The target was the divalent-cation tolerance protein CutA from Aliikangiella: MSHSESSDYKLCLTTVDNKSVAKEIALSLVQQKLVACVNVCSNLTSFYQWEGEIVEDREFLLLMKTSSLKIDELSAKLAEVHPYEVPEFIVLPIESGSQEYLDWISRSLE

The starting binder was an antibody Fv with heavy and light variable domains: VH: EVQLVESGGGLVQPGGSLRLSCAASGFTVGDRNMVWVRQAPGKGLEWVAFIKHGSDETYYADTMKGRFTISRDNSKNTLYLQMNSLRAEDTAVYYCTRDFGRGKDPAVWGQGTLVTVSS VL: DIQMTQSPSSLSASVGDRVTITCSASSSVIVLYWYQQKPGKSPKPWIYRNDNLASGVPSRFSGSGSGTDFTLTISSLQPEDFATYYCQHWLNKSKTFGQGTKVEIK

Computed backbone of the complex, before any changes:
């Protein structure tokens, strides 16, 4: 695994409470080459404060794999289309990965 | 109980101005996305203006460009729509709405206030 | 701005009929809402985020579709369902409604 190139690649997180919306966000991001891949994870149980109450909710987690060069545009796109008032957008560095897979991410974003 | 009550509608001449108010209860208006929507008599719904939660960020439908201003006063828990250079086609019922929230937090609509623009 | 066109503009149907209302967008839409409005009343949230029923909406209602074509379906029309239905696309900067579909007694 190459450590010298992992800072160029990012794993990003967002969540939404509807499967159809999660799918459409994922398709739009891949089609626009803002991400190489989105994994949509179902059956997330979320607990959070909202309007003075602790809410239990069912959500879908979107795991987005992309490069550092796409982050600003990805953030702007999610702010545009995401239905939440305060949508989650968390960016994590990919510390390492197989070189073939990291190269595939780069090619997918070209 | 969440409620929105619009007021300030009435008869106004073309070219005139009017300020609509929307008194909110059961939540803090500054914490939520708020929208003005109008409906001309016998016609469909048309969004007018939107003010984003927690900021002064505002957006307007293209047809309102430069004539209408959405604002709020958090100390009075009230949303406003300032309407200038009014035209006959602005005649409508104006609804104050709180946008959909996270989870099962539905949009909330007021009862509307009628604005009639006529000589 | 995205244009939202509902079809039909009006329809007549009998109690028990299956009713389908379509909403077509001029370009792709990710998030769509439906509202019900009865004469003299404010619109009510009906279906939110494409296919979730708002609180109190009977299970005979459903939402479907993606991209540019969305559908509201009533599986067995009831007397209280005679109303006008609006679709609305949602973006952080734009919230355009369709022109509405009036459902009337046949």
């Amino acid at each position: 695994m190459s450590h010298s190139e992992s800072s160029d690649y990012k794993l990003c997180l967002t969540t939404v409470d509807n499967k159809s919306v999660a799918k459409e966000i994922a398709l739009s991001l891949v089609q626009q080459k803002l991400v190489a891949c989105v994994n949509v994870c179902s059956n997330l149980t979320s607990f959070y404060q909202w309007e003075g109450e602790i809410v239990e909710d069912r959500e879908f987690l979107l795991l987005m794999k992309t490069s550092s060069l796409k982050i600003d545009e990805l953030s702007a796109k999610l702010a545009e289309v995401h239905p939440y008032e305060v949508p989650e957008f968390i960016v994590l560095p990919i510390e390492s990965g197989s070189q073939e897979y990291l190269d595939w991410i780069s090619r997918s974003l070209e | 109980e969440v409620q929105l009550v619009e007021s300030g509608g009435g008869l106004v001449q073309p070219g005139g101005s009017l300020r609509l108010s929307c008194a909110a209860s059961g939540f803090t208006v500054g914490d939520r996305n708020m929208v003005w929507v109008r409906q001309a008599p016998g016609k469909g719904l048309e969004w007018v203006a939107f003010i984003k939660h927690g900021s002064d960020e505002t957006y307007y439908a293209d047809t309102m460009k430069g004539r209408f201003t959405i604002s709020r006063d958090n100390s009075k828990n009230t949303l406003y729509l300032q309407m200038n250079s009014l035209r006959a086609e602005d005649t409508a019922v104006y609804y104050c709405t709180r946008d959909f929230g996270r989870g099962k937090d539905p949009a909330v609509w007021g009862q509307g206030t009628l604005v009639t623009v006529s000589s | 701005d995205i244009q939202m066109t509902q079809s039909p503009s009006s329809l007549s149907a009998s109690v028990g009929d299956r009713v389908t209302i379509t909403c077509s967008a001029s370009s792709s839409v990710i998030v769509l809402y439906w509202y019900q409005q009865k004469p003299g009343k404010s619109p009510k949230p009906w279906i939110y985020r494409n296919d979730n029923l708002a609180s109190g909406v009977p299970s005979r209602f459903s939402g479907s579709g993606s991209g540019t074509d969305f559908t509201l379906t009533i599986s067995s029309l009831q007397p209280e369902d005679f109303a006008t239905y609006y679709c609305q696309h949602w973006l952080n900067k734009s919230k355009t409604f369709g022109q509405g579909t009036k459902v009337e007694i046949k």

The site spanned helices, strands and loops of CutA. The heavy chain faced the target's Tyr48, Trp50 and Tyr84 and the acidic Glu51, Glu59 and Glu85, while the light chain covered the stretches from Asp17 to Ile25 and from Glu80 to Pro83. Residues were numbered sequentially along each chain rather than by an antibody convention. All structures and mutational effects were computed, and none was measured. Each candidate was built on and compared with the reference, the best design up to that point.

Light L91N, in CDR-L3, produced tighter predicted binding than the starting design. Leucine had rested against the target's Val81, whereas asparagine lay against Glu80, where a polar amide may have been the better neighbour. Heavy Arg102 and light Arg49 also gained hydrogen bonds involving the backbone of CutA, although heavy Arg32 lost its salt bridge to Glu51. This candidate became the reference.

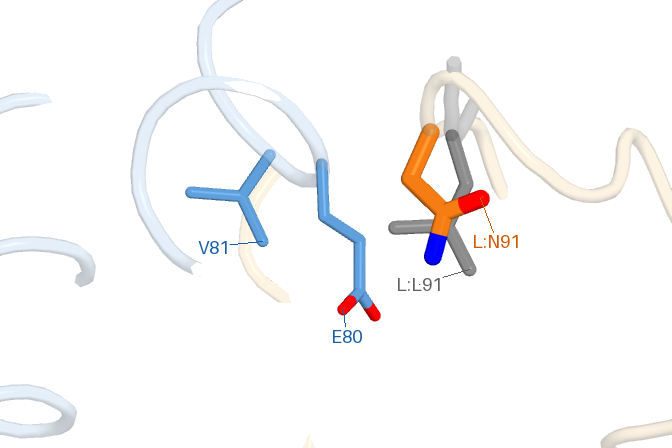
Light L91N beside Glu80 and Val81, with the old side chain in gray, the new one in orange and target residues in blue. Each close-up shows one of several predicted models, with close polar atoms joined by dashes; only those that persist from model to model count as bonds in the text.

Swapping in light W90L left a weaker predicted binder. The CDR-L3 tryptophan had packed against the target's His82 and Pro83, but leucine made no stable contact with CutA. Hydrophobicity alone was apparently insufficient without the reach and flat face of the indole, and tryptophan was kept.

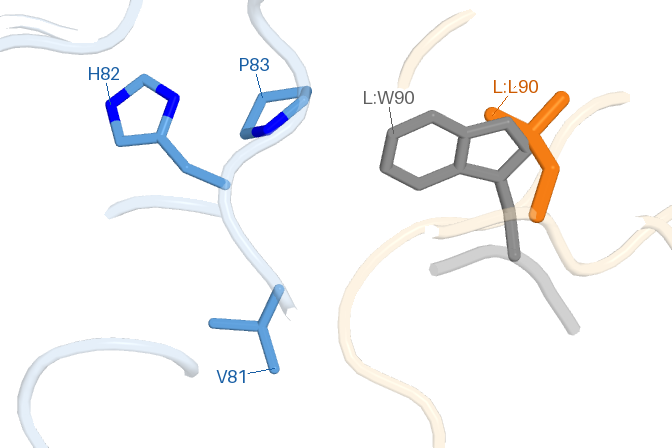
Light W90L with target Val81, His82 and Pro83.

When the binder carried heavy R102Y and light N52D, its computed affinity fell. In CDR-H3, tyrosine packed among the target's Tyr48, Trp50 and Tyr84 but gave up the arginine's salt bridge to Glu59 and its hydrogen bonds to Tyr48 and Glu85. In CDR-L2, aspartate preserved the hydrogen bond to the target's Asn18. The arginine's loss was the likelier cause, though the effects were not separated, and both mutations were discarded.

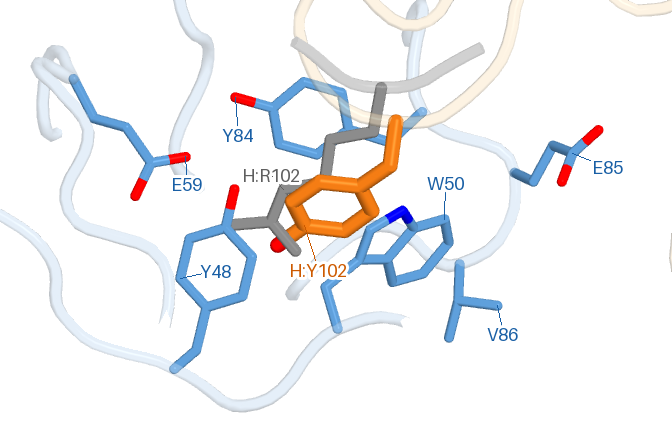
Heavy R102Y with target Tyr48, Trp50, Glu59, Tyr84 and Glu85.

According to the prediction, the heavy V29F variant bound better than the reference. Neither valine nor phenylalanine at this CDR-H1 position made lasting contact with CutA. Nearby, however, heavy Thr28 gained hydrogen bonding to the target's Glu51, and heavy Arg32 settled against Trp50. The larger side chain may therefore have acted indirectly by repositioning its loop. The mutation was carried forward.

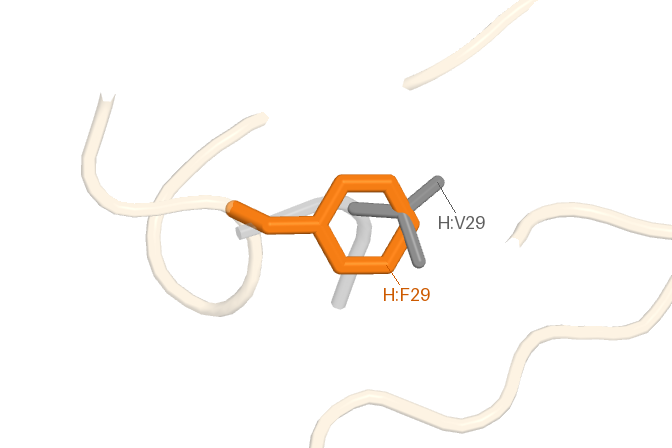
Heavy V29F, with no target residue near enough to be drawn.

Grafting light D51Y onto the reference loosened its modelled grip. The CDR-L2 aspartate had formed a hydrogen bond with the target's Asn18, whereas tyrosine lay against Ser20 and bonded to its backbone. These new contacts seemingly did not compensate for the old one, and aspartate stayed.

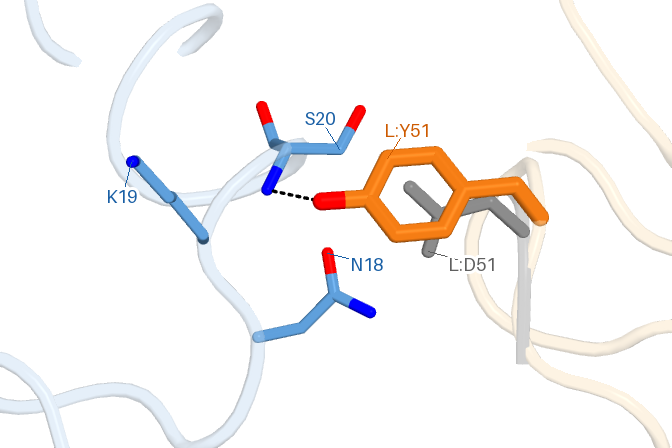
Light D51Y with target Asn18, Lys19 and Ser20.

Light N92R produced predicted binding about equivalent to that of the reference. Like the CDR-L3 asparagine, arginine packed against the target's Glu80, paired with it backbone to backbone and hydrogen-bonded to the backbone of Ala79. It exchanged a bond to the His82 backbone for one to that of Tyr84. Either polar side chain seemed able to serve, and the reference was unchanged.

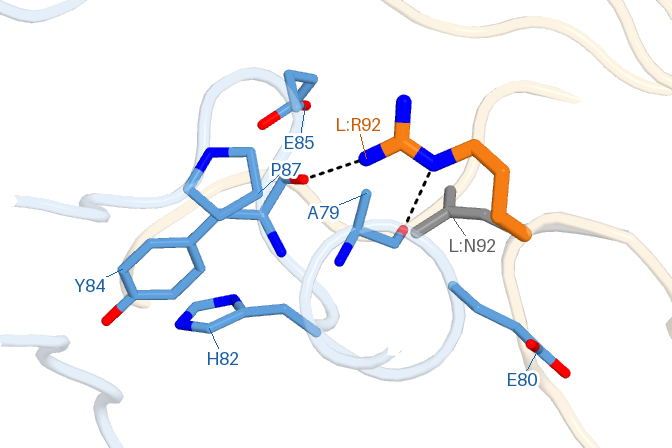
Light N92R with target Ala79, Glu80, His82 and Tyr84.

Substituting heavy D31N left a binder predicted to be about equally good. Both residues at this CDR-H1 position only grazed the target's Glu85, which may explain why removing a negative charge mattered so little. The mutation was not retained.

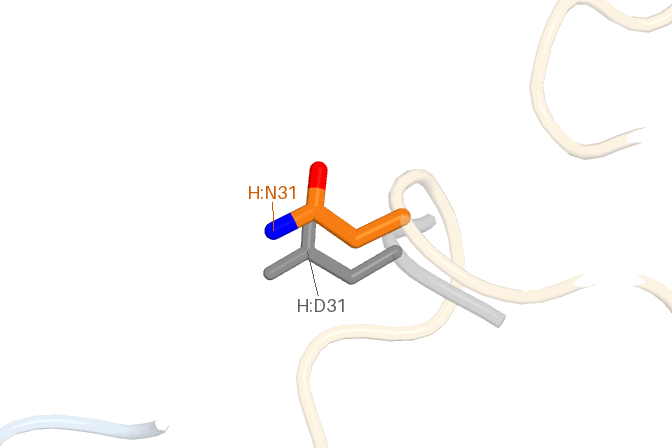
Heavy D31N, with no target residue in drawing range.

With heavy T28H and N33I together in CDR-H1, expected affinity declined. Histidine maintained the threonine's hydrogen bonding to the target's Glu51 and added packing, while isoleucine lost the asparagine's marginal contact with Glu85. Salt bridges even appeared elsewhere, so the contacts did not readily explain the result. Neither mutation was kept.

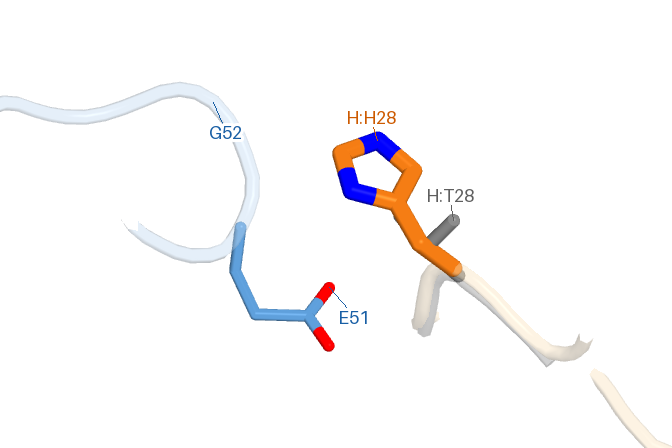
Heavy T28H with target Glu51 and Gly52.

The variant combining heavy D31S and R102V was predicted to bind worse than the reference. Serine merely brushed the target's Glu51 and Glu85. Valine still packed against Tyr48, Trp50 and Tyr84, but the salt bridge to Glu59 and the backbone hydrogen bond to Glu85 disappeared. This suggested that packing alone was not enough at heavy position 102, and the pair was set aside.

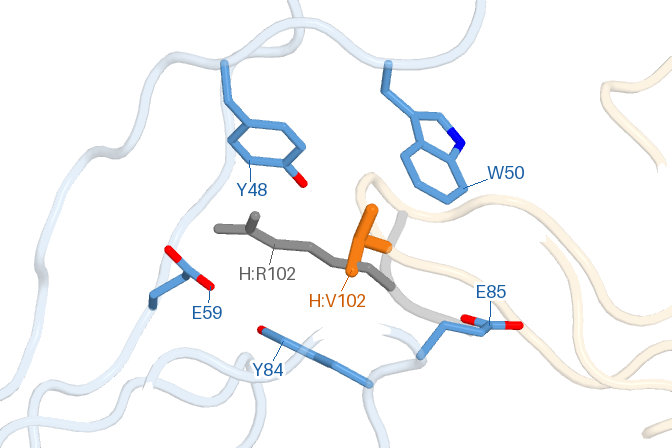
Heavy R102V with target Tyr48, Trp50, Glu59, Tyr84 and Glu85.

Introducing light N92G weakened the computed hold on CutA. Glycine retained the backbone pairing with the target's Glu80, but neither the packing against it nor the hydrogen bonds to Ala79 and His82. Since arginine had been tolerated, the position appeared to need a side chain able to make such contacts, although glycine's flexibility may also have contributed. Asparagine remained.

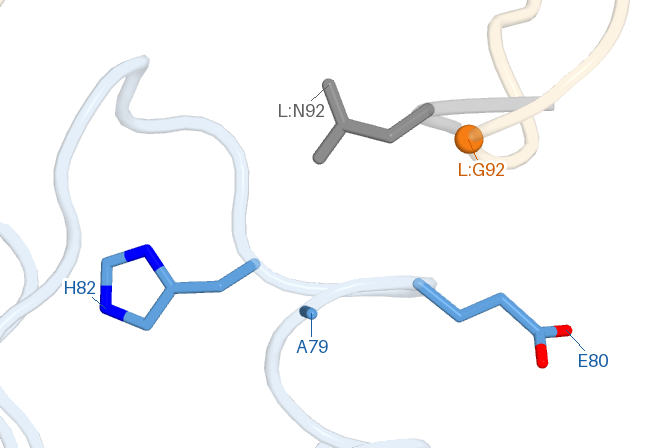
Light N92G with target Ala79, Glu80 and His82.

Heavy R102Q with light N91D gave looser predicted binding. Glutamine preserved the arginine's aromatic packing and backbone hydrogen bond to the target's Glu85 but could not form a salt bridge with Glu59. Aspartate, meanwhile, placed a negative charge beside the target's Glu80. Either electrostatic change could have been responsible, and neither was adopted.

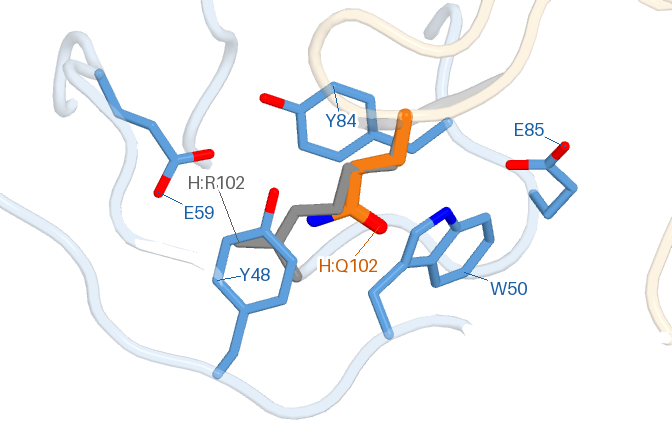
Heavy R102Q with target Tyr48, Trp50, Glu59, Tyr84 and Glu85.

Swapping in heavy A107G and light N52S yielded a stronger predicted binder. Heavy position 107, in CDR-H3, had no persistent target contact with either residue, and serine kept the asparagine's hydrogen bond to the target's Asn18. Elsewhere, heavy Asn33 regained packing and a backbone hydrogen bond with Glu85, while heavy Asp105 lost its hydrogen bond to Trp50. The contacts offered no clear explanation, and neither mutation could be credited alone. Both entered the reference.

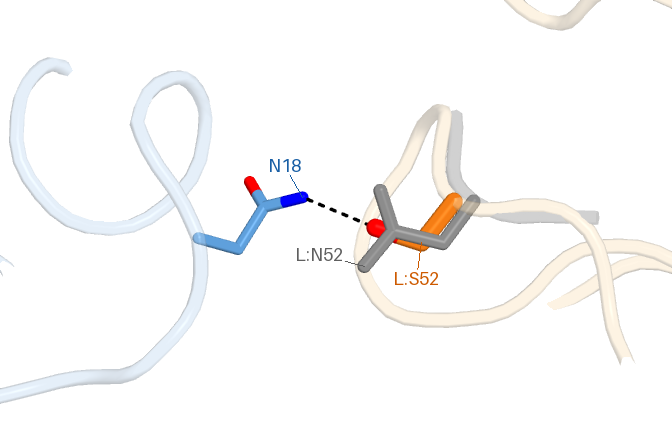
Light N52S with target Asn18.

Once the binder carried heavy D31Y and R102H, its modelled affinity dropped. Tyrosine, like aspartate, scarcely reached the target's Glu85. Histidine packed against Tyr48, Trp50 and Tyr84 but, being shorter than arginine and mostly uncharged at neutral pH, made no salt bridge to Glu59. That loss again offered a plausible explanation, and the reference stood.

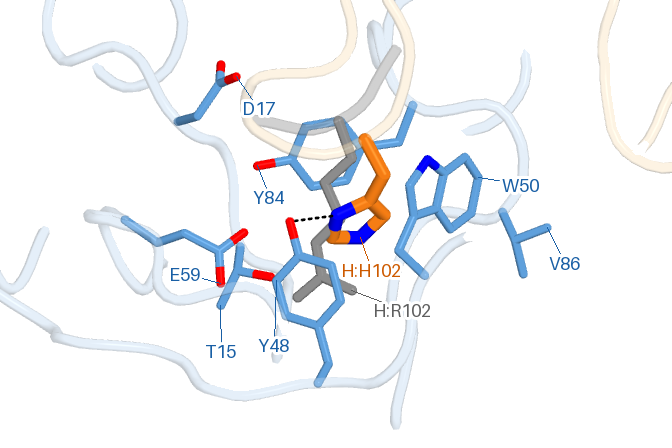
Heavy R102H with target Tyr48, Trp50, Glu59 and Tyr84.

By the prediction, the light W90T variant bound less well than the reference. Threonine lost the packing against the target's His82 and Pro83, as leucine had, and hydrogen bonds gained elsewhere did not offset the change. The shared result pointed to a need for a large ring, and tryptophan was retained.

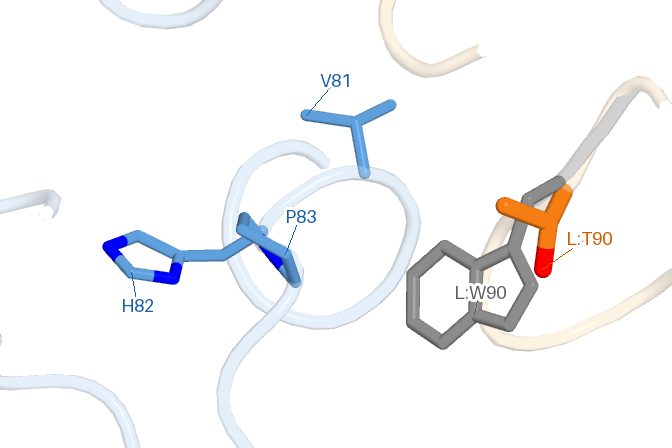
Light W90T with target Val81, His82 and Pro83.

Grafting light N92G onto the updated reference loosened its predicted grip. Once more, only the backbone pairing with the target's Glu80 survived at this position. Light Trp90 also lost contact with His82 and Pro83, suggesting that Asn92 helped to hold CDR-L3 in place. The mutation was discarded.

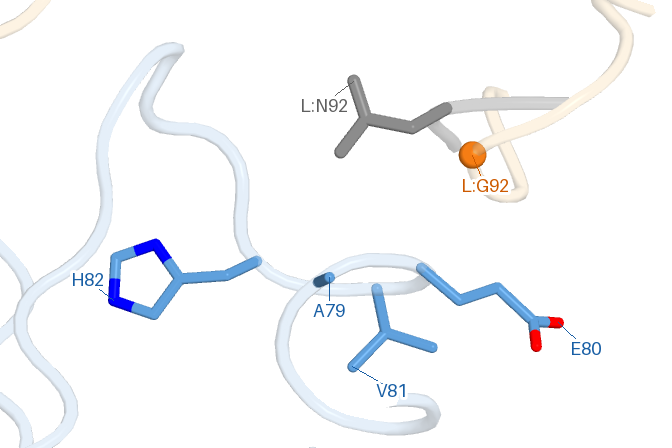
Light N92G with target Ala79, Glu80, Val81 and His82.

The best design overall carried heavy V29F and A107G with light N52S and L91N. It was predicted to bind far better than the starting design, and its interface was modelled with confidence.

Its sequence was: VH: EVQLVESGGGLVQPGGSLRLSCAASGFTFGDRNMVWVRQAPGKGLEWVAFIKHGSDETYYADTMKGRFTISRDNSKNTLYLQMNSLRAEDTAVYYCTRDFGRGKDPGVWGQGTLVTVSS VL: DIQMTQSPSSLSASVGDRVTITCSASSSVIVLYWYQQKPGKSPKPWIYRNDSLASGVPSRFSGSGSGTDFTLTISSLQPEDFATYYCQHWNNKSKTFGQGTKVEIK

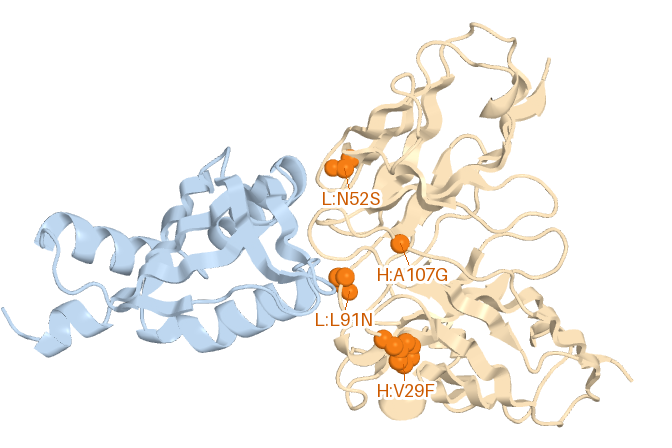
The final complex, with the target in pale blue, the binder in pale orange and side chains differing from the start as orange spheres.

Taken together, the predictions favored a large aromatic residue at light position 90, against the target's His82 and Pro83, and a hydrogen-bonding side chain, asparagine or arginine, at light 92, against the backbone near Ala79. They preferred a neutral amide to leucine at light 91, beside Glu80, and aspartate to tyrosine at light 51, facing Asn18. At heavy 102 they favored arginine, which combined packing against Tyr48 and Tyr84 with a salt bridge to Glu59, although every replacement there came with another mutation. Heavy Arg32 and light Arg49, never varied, likewise paired with the target's Glu85 and Asp17, and phenylalanine at heavy 29 seemed to support the CDR-H1 contacts indirectly. The changes to avoid were a smaller residue at light 90, glycine at light 92 and, less certainly, loss of the positive charge facing Glu59 or addition of a negative one beside Glu80.